# Side-chain swaps in a nanobody against a phage baseplate plug protein

The target was a bacterial phage baseplate plug family protein.

Target sequence: MTISTKLPLFSEDIYRYSVVLAGQVRYLRFYYNQRASSWHVDIENEGHQTVIKGLALVADYPMMQDYSITGWDGYLYLFPKSNAHLINLKDSKFTIAEHYELYHVYVPERDLE

Starting nanobody, numbered sequentially rather than by an antibody scheme: QVQLVESGGGVVQAGGSLRLSCAASGSNFRILRMAWYRQAPGNVRRLVAAIEVFRGKINYEDSVRGRFTISRDNAENTVSLQMNSLKPEDTAIYYCNVDALTPGAPSATDSWGQGTQVTVSS

The two are predicted to dock like this:
Amino acid sequence: MTISTKLPLFSEDIYRYSVVLAGQVRYLRFYYNQRASSWHVDIENEGHQTVIKGLALVADYPMMQDYSITGWDGYLYLFPKSNAHLINLKDSKFTIAEHYELYHVYVPERDLE
Amino acid sequence: QVQLVESGGGVVQAGGSLRLSCAASGSNFRILRMAWYRQAPGNVRRLVAAIEVFRGKINYEDSVRGRFTISRDNAENTVSLQMNSLKPEDTAIYYCNVDALTPGAPSATDSWGQGTQVTVSS
Repeated sequence: MTISTKLPLFSEDIYRYSVVLAGQVRYLRFYYNQRASSWHVDIENEGHQTVIKGLALVADYPMMQDYSITGWDGYLYLFPKSNAHLINLKDSKFTIAEHYELYHVYVPERDLE
Repeated sequence: QVQLVESGGGVVQAGGSLRLSCAASGSNFRILRMAWYRQAPGNVRRLVAAIEVFRGKINYEDSVRGRFTISRDNAENTVSLQMNSLKPEDTAIYYCNVDALTPGAPSATDSWGQGTQVTVSS
């Protein structure tokens, strides 16, 4: 069975919060990169060591599928709320939460239970 | 929500083959995982095979590994189960299961088909 956790999106230029993802405490820091015209996220473990830095949010794509990162399981998915689909992310600074929902997704190793 | 339509069940002799199919439909959703479960009389529903859509990871119950193949049609939101070398022990109701994201949900939701009977006679 797939486990997913909705990750709140806000319109502040930069914000952070903690959440438990796949049994691990994570600190997420979101910020809008004006040069890239896109939202980015930094993720830290419970000890405030970097898991990933500067991950650009991309819609309809499984971000961070790579499990070579120690202790990381699953992926991030930016899901468009409507089939209108063509919300240009570079214009999304103030509207990302209106048009998208962000999830962490993983499948536990023991899927039979 | 997501609706599932299963097909392909029936009666077959031991050693035979069947192909189950399940199509997912609905408004705005994204499938994360597709799976087949089975339930024999007097038993709990158990996983037979699963496929993760984006990572492509496939899991099989040990008793079907090498005999059953799960596959997904890229264009159609359809999952299939090719069942070869069928045994009387494979007799069960087979259920399609889909985990999907839908708008406004706090987490992915799972949907179940109504089940299709597979009967393997010796």

All structures, and every judgment that binding rose, fell or held steady, came from computation rather than measurement.

Mutant 1. F29W/L32D altered the binder's CDR1, where Phe29 grazed target Phe79 and Leu32 rested on target Thr2 and Val105. The predicted effect was strongly negative. No reliable binding arrangement emerged. A charge against valine may have been costly, though the bulky tryptophan could also have contributed.

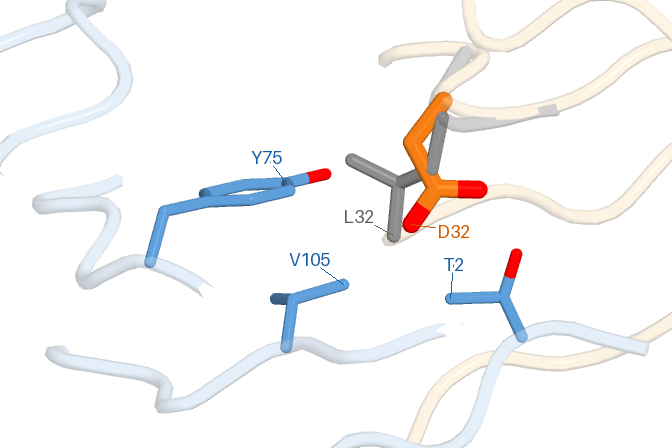
L32D near target Thr2, Tyr75 and Val105, with the old side chain gray, the new one orange and target residues blue. Here and below, any dashes link polar atoms that lie close in one sampled model; a bond that most other predictions lack is treated as absent in the text.

Mutant 2. F29L/D99G replaced Phe29 along with CDR3 Asp99, which hydrogen-bonded to target Thr2, including its backbone. The predicted effect was negative. Leu29 made no lasting contact and Gly99 only brushed Thr2. New contacts elsewhere, including binder Tyr37 with target Asp111, apparently could not offset the lost hydrogen bonds.

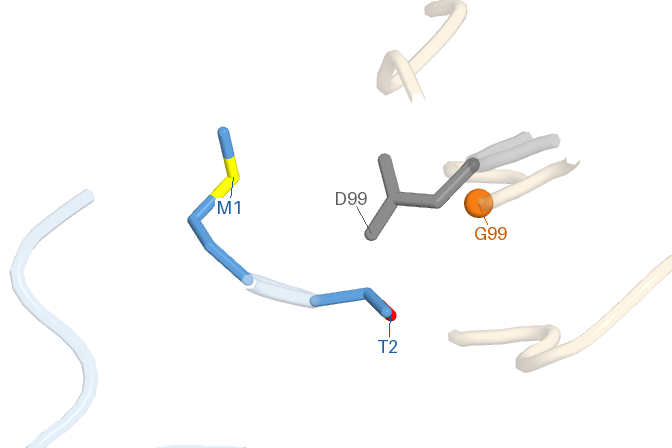
D99G beside target Met1 and Thr2.

Mutant 3. R33M/L101V changed CDR1 Arg33, which touched target Met1 and Val107 and formed a salt bridge with Asp111, and CDR3 Leu101, which lay against target Tyr77, Phe79 and Tyr103. Together they had a negative predicted effect. Met33 added contact with Thr2 but gave up the salt bridge, while the shorter Val101 missed Tyr77. Either loss might have mattered.

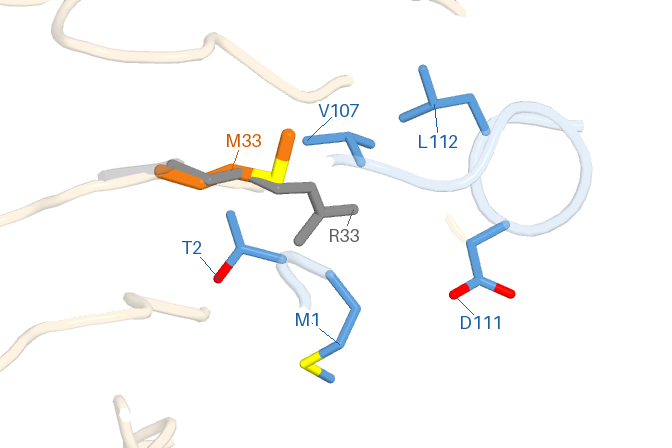
R33M with target Met1, Thr2, Val107, Asp111 and Leu112.

Mutant 4. D99E/P106D lengthened the CDR3 acid bonded to target Thr2 and replaced a proline that skimmed target Lys6 and Tyr103. The predicted effect was positive, and this mutant became the incumbent, the design on which further swaps were made. Glu99 kept the hydrogen bonds and also reached target Met1. Asp106 remained peripheral, but the backbone of binder Ala105 gained a bond to Lys6. Longer reach or a more adaptable loop could explain the gain.

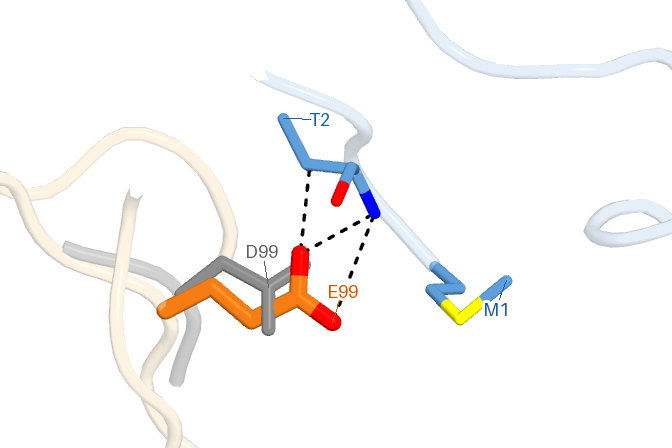
D99E beside target Met1 and Thr2.

Mutant 5. A105K replaced a CDR3 alanine whose backbone bonded to target Lys6 and Tyr103. The predicted effect was about neutral, so the incumbent stayed. Lys105 kept the Tyr103 bond, and binder Asp106 took over bonding to Lys6. Contacts made through the backbone probably left the side chain free to vary.

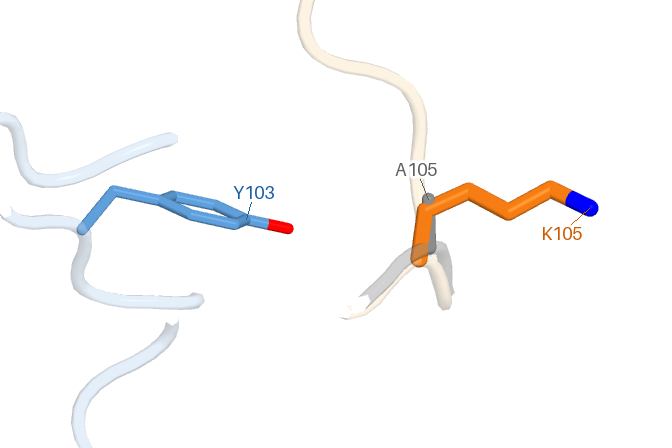
A105K beside target Tyr103.

Mutant 6. F54T/R55P altered CDR2. Phe54 lay against target Pro62, Tyr75 and Tyr77, with a backbone bond to Gln65, which Arg55 also touched. For this pair the predicted effect was negative. Thr54 lost Tyr77 and the backbone bond, and Pro55 scarcely met Gln65. Removing the ring may have weakened packing, or proline may have constrained the loop.

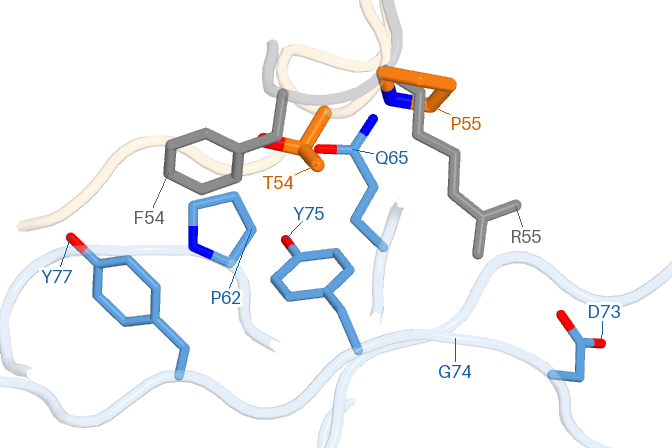
F54T/R55P with target Pro62, Gln65, Tyr75 and Tyr77.

Mutant 7. N28S/L32M replaced CDR1 Asn28, which bonded to the backbone of target Pro80 and Lys81, and Leu32, still against target Thr2 and Val105. The effect on predicted binding was negative. Met32 added contact with target Tyr75, but Ser28 made neither bond, probably because it was too short.

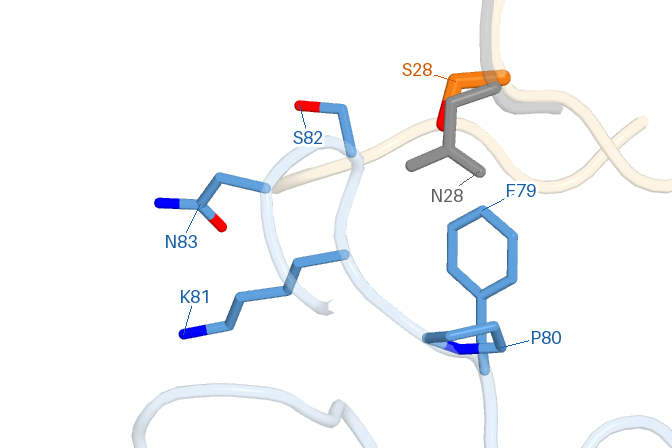
N28S with target Phe79, Pro80, Lys81, Ser82 and Asn83.

Mutant 8. F29Y/G104A changed the CDR1 ring grazing target Phe79 and a CDR3 glycine whose backbone bonded to target Glu101. A negative effect was predicted. Tyr29 remained marginal, Ala104 had no steady contact, and binder Asn28 lost its bond to target Pro80. Either loop may have shifted unfavorably.

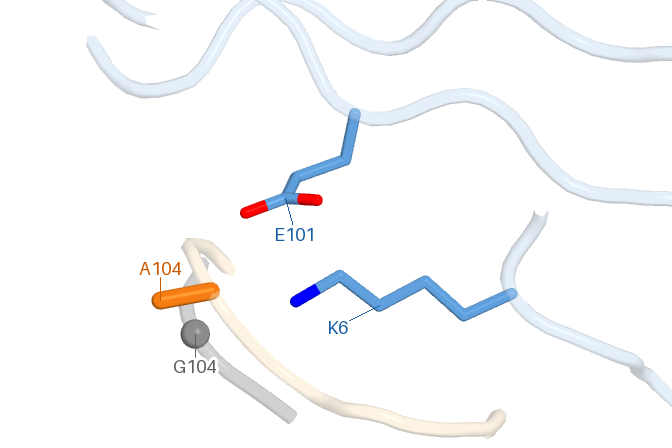
G104A near target Lys6 and Glu101.

Mutant 9. R30L/E99I replaced CDR1 Arg30, which formed a salt bridge with target Asp60 and lay along Tyr77 and Phe79, and Glu99, the partner of target Met1 and Thr2. The predicted effect proved negative. Leu30 still met both rings and Ile99 still met Thr2, but the salt bridge and hydrogen bonds were gone. Packing alone seemed an inadequate substitute.

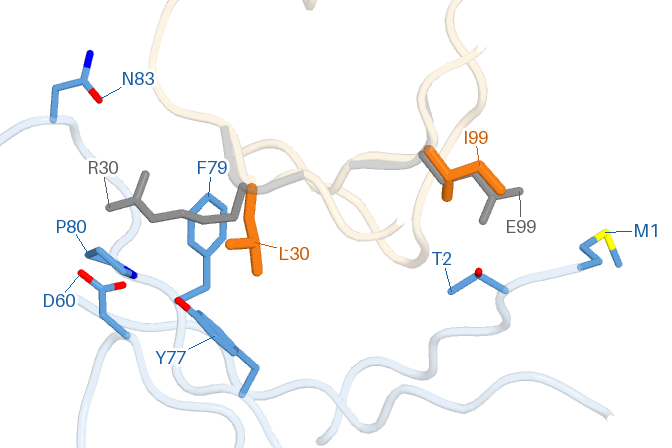
R30L/E99I with target Met1, Thr2, Asp60, Tyr77 and Phe79.

Mutant 10. A108Y enlarged a CDR3 residue whose backbone bonded to target Ser4. Its predicted effect was negative. Tyr108 kept that bond and added packing and a hydrogen bond at target Thr2, while binder Ala105 lost its bond to target Lys6. The contacts did not clearly explain the decline.

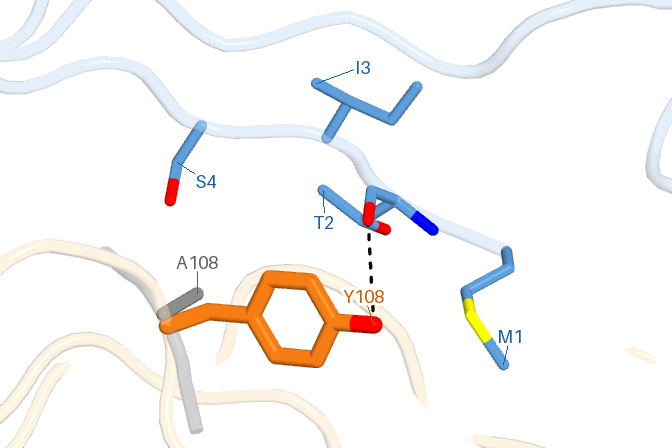
A108Y with target Met1, Thr2, Ile3 and Ser4.

Mutant 11. R33H/A105K replaced the arginine paired with target Asp111 and revisited the alanine bonded to target Lys6 and Tyr103. With a positive predicted effect, it became the incumbent. His33 traded the salt bridge for a hydrogen bond to the backbone of target Met1 and packing on Thr2, while Lys105 behaved as before. Since A105K alone had been neutral, the compact, polar histidine probably supplied the gain.

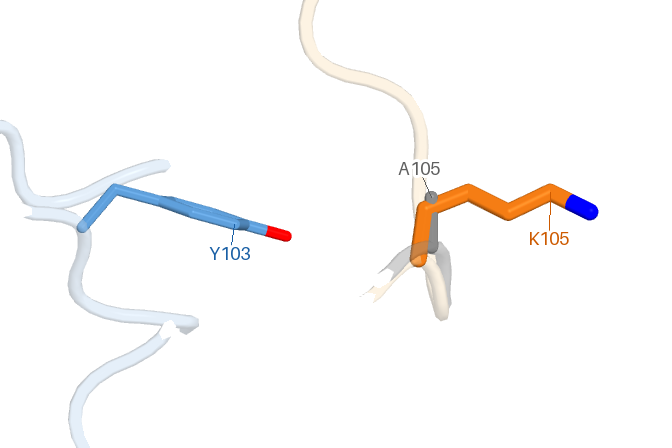
A105K beside target Tyr103.

Mutant 12. R30H replaced the arginine that paired with target Asp60, lay along Tyr77 and Phe79, and now also bonded to Asn83. The predicted effect was large and negative. His30 kept the aromatic packing and bonded to target Tyr75 and Tyr77, but lost Asp60 and Asn83. Shorter and mostly uncharged, histidine probably could not replace the salt bridge.

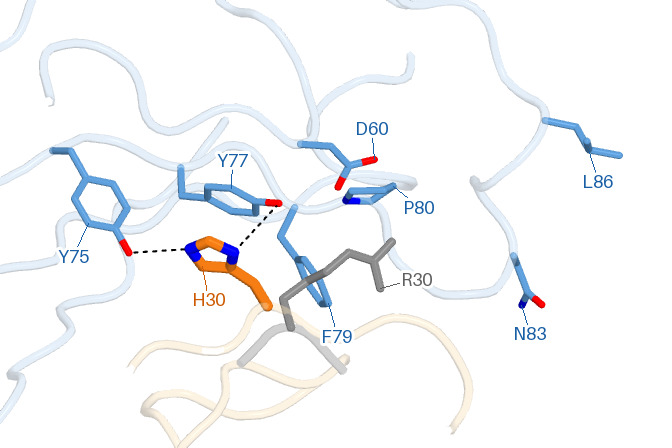
R30H with target Asp60, Tyr75, Tyr77, Phe79 and Asn83.

Mutant 13. R30N/R55K changed the same arginine and CDR2 Arg55, which contacted target Gln65 and here formed a salt bridge with Asp73. The predicted effect was negative. Asn30 bonded to target Tyr77 and Lys55 kept Gln65, but both salt bridges disappeared. Given R30H, losing Asp60 was a plausible cause.

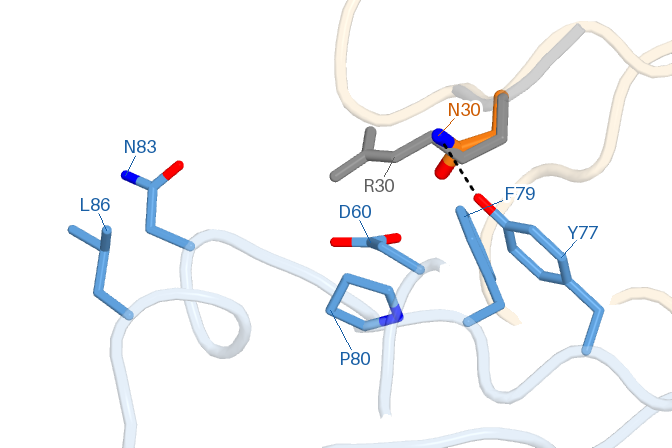
R30N with target Asp60, Tyr77, Phe79 and Asn83.

Mutant 14. G104Y placed a large ring on the CDR3 residue bonded to target Glu101. The predicted effect was essentially nil, and the incumbent remained. Tyr104 preserved the backbone bond and leaned on target Lys81, suggesting that glycine was not essential here.

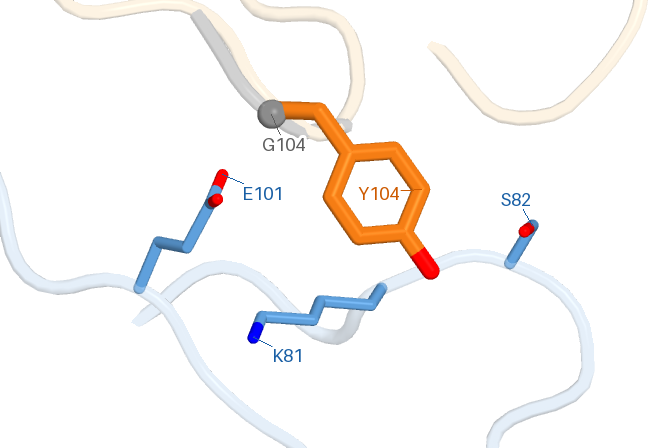
G104Y with target Lys81, Ser82 and Glu101.

Mutant 15. L32R replaced the CDR1 leucine resting on target Val105. A strongly negative effect was predicted. As with the mutant carrying Asp32, no dependable complex was modelled. This nonpolar spot appeared to tolerate charge poorly, although arginine's size may also have mattered.

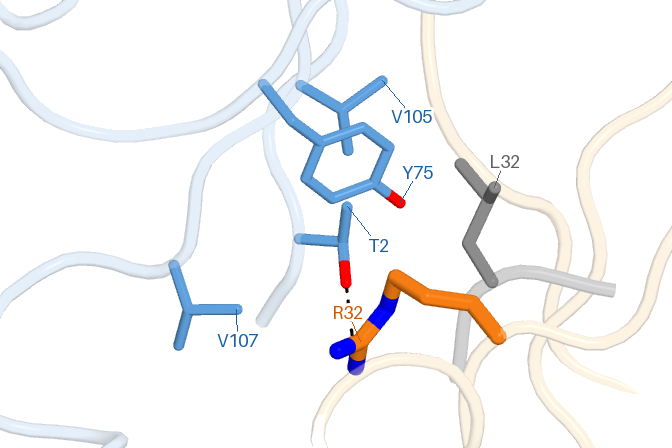
L32R near target Thr2, Tyr75, Val105 and Val107.

Mutant 16. F54Q/P103Y replaced the CDR2 ring against target Pro62, Tyr75 and Tyr77, and the CDR3 proline against target Phe79. The predicted effect was sharply negative. Gln54 bonded to target Gln65 but lost Tyr77, while binder Tyr103 spread onto target Lys81, Tyr100 and Glu101 and bonded to the Glu98 backbone. Binder Arg30 lost its salt bridge with Asp60, so the added contacts may have come at the expense of a more valuable one.

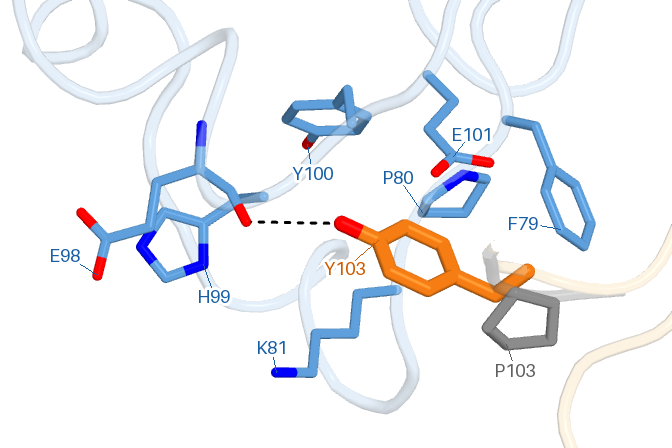
P103Y with target Phe79, Lys81, Glu98, Tyr100 and Glu101.

Mutant 17. R55I replaced the CDR2 arginine that engaged target Gln65 and Asp73. Here the predicted effect was positive, making this the incumbent. Ile55 abandoned both partners and settled against target Tyr75 and Val107. Covering that hydrophobic surface probably outweighed the salt bridge, whose value may have been reduced by exposure to water.

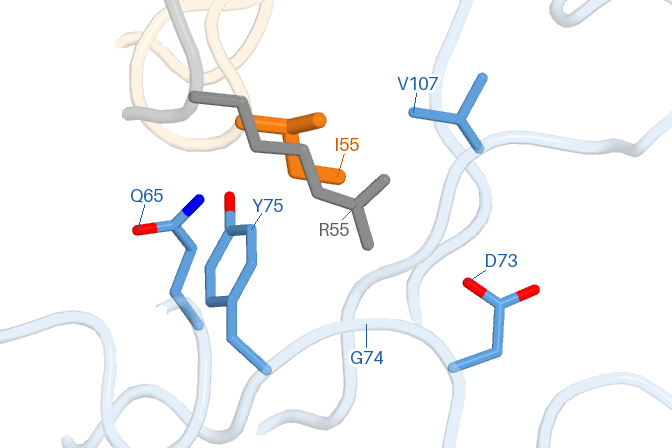
R55I with target Gln65, Asp73, Tyr75 and Val107.

Mutant 18. T102S/G104A altered CDR3, where Thr102 lightly touched target Phe79, Glu101 and Tyr103, and Gly104 bonded to Glu101. The predicted effect was negative. Both new residues kept those contacts, but binder Pro103 lost target Lys81 and binder Lys57 lost target Leu112. These small changes left the cause uncertain.

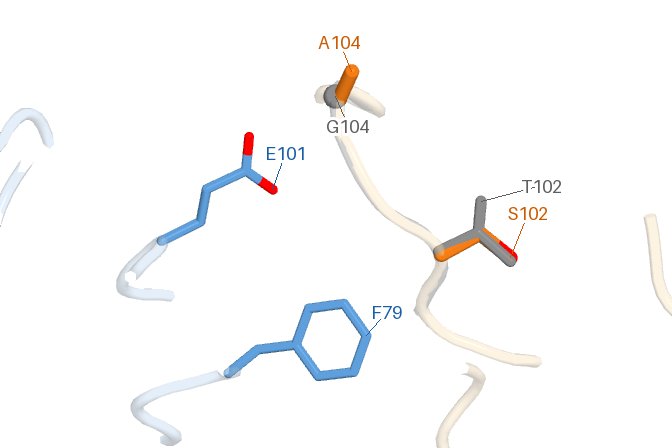
T102S/G104A near target Phe79 and Glu101.

The best design overall was mutant 17, carrying R33H/R55I/D99E/A105K/P106D. It was predicted to bind far better than the starting nanobody, with a confidently modelled interface.

Final sequence: QVQLVESGGGVVQAGGSLRLSCAASGSNFRILHMAWYRQAPGNVRRLVAAIEVFIGKINYEDSVRGRFTISRDNAENTVSLQMNSLKPEDTAIYYCNVEALTPGKDSATDSWGQGTQVTVSS

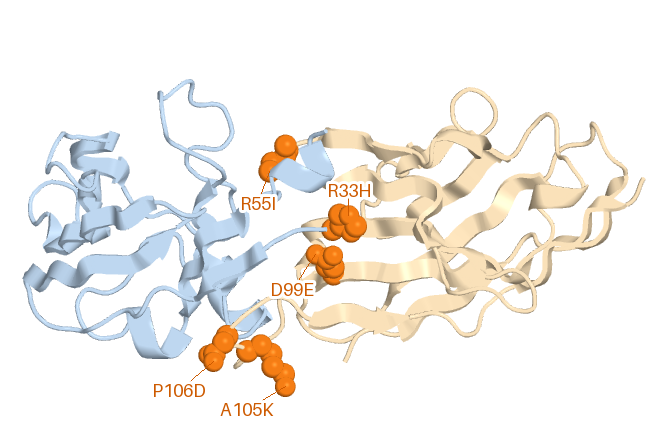
The final complex, with the target pale blue, the binder pale orange and side chains that differ from the start as orange spheres.

The predictions favored hydrophobic cover for the target's exposed strands. Binder Leu32 sat on target Val105, Phe54 on Pro62, Tyr75 and Tyr77, and Ile55 on Tyr75 and Val107. Binder Leu101 and Pro103 shared target Phe79. Single swaps supported leucine at 32 and isoleucine at 55, whereas the evidence at 54, 101 and 103 came only from paired swaps.

Around this surface, the predictions favored polar groups of suitable reach: binder Arg30 for target Asp60, Asn28 for the backbone of Pro80 and Lys81, and His33 and an acid at 99 for Met1 and Thr2. CDR3 residues 104 to 106 and 108 bonded through their backbones to target Glu101, Tyr103, Lys6 and Ser4, with some side-chain freedom at 104 and 105.

The predictions argued against charge at binder position 32, replacing Arg30, tyrosine at 108, and mutants that stripped the hydrogen bonds from 28 or 99. The salt bridges to target Asp73 and Asp111 could be traded for other contacts, but every mutant that lost the one to Asp60 was predicted to bind less well.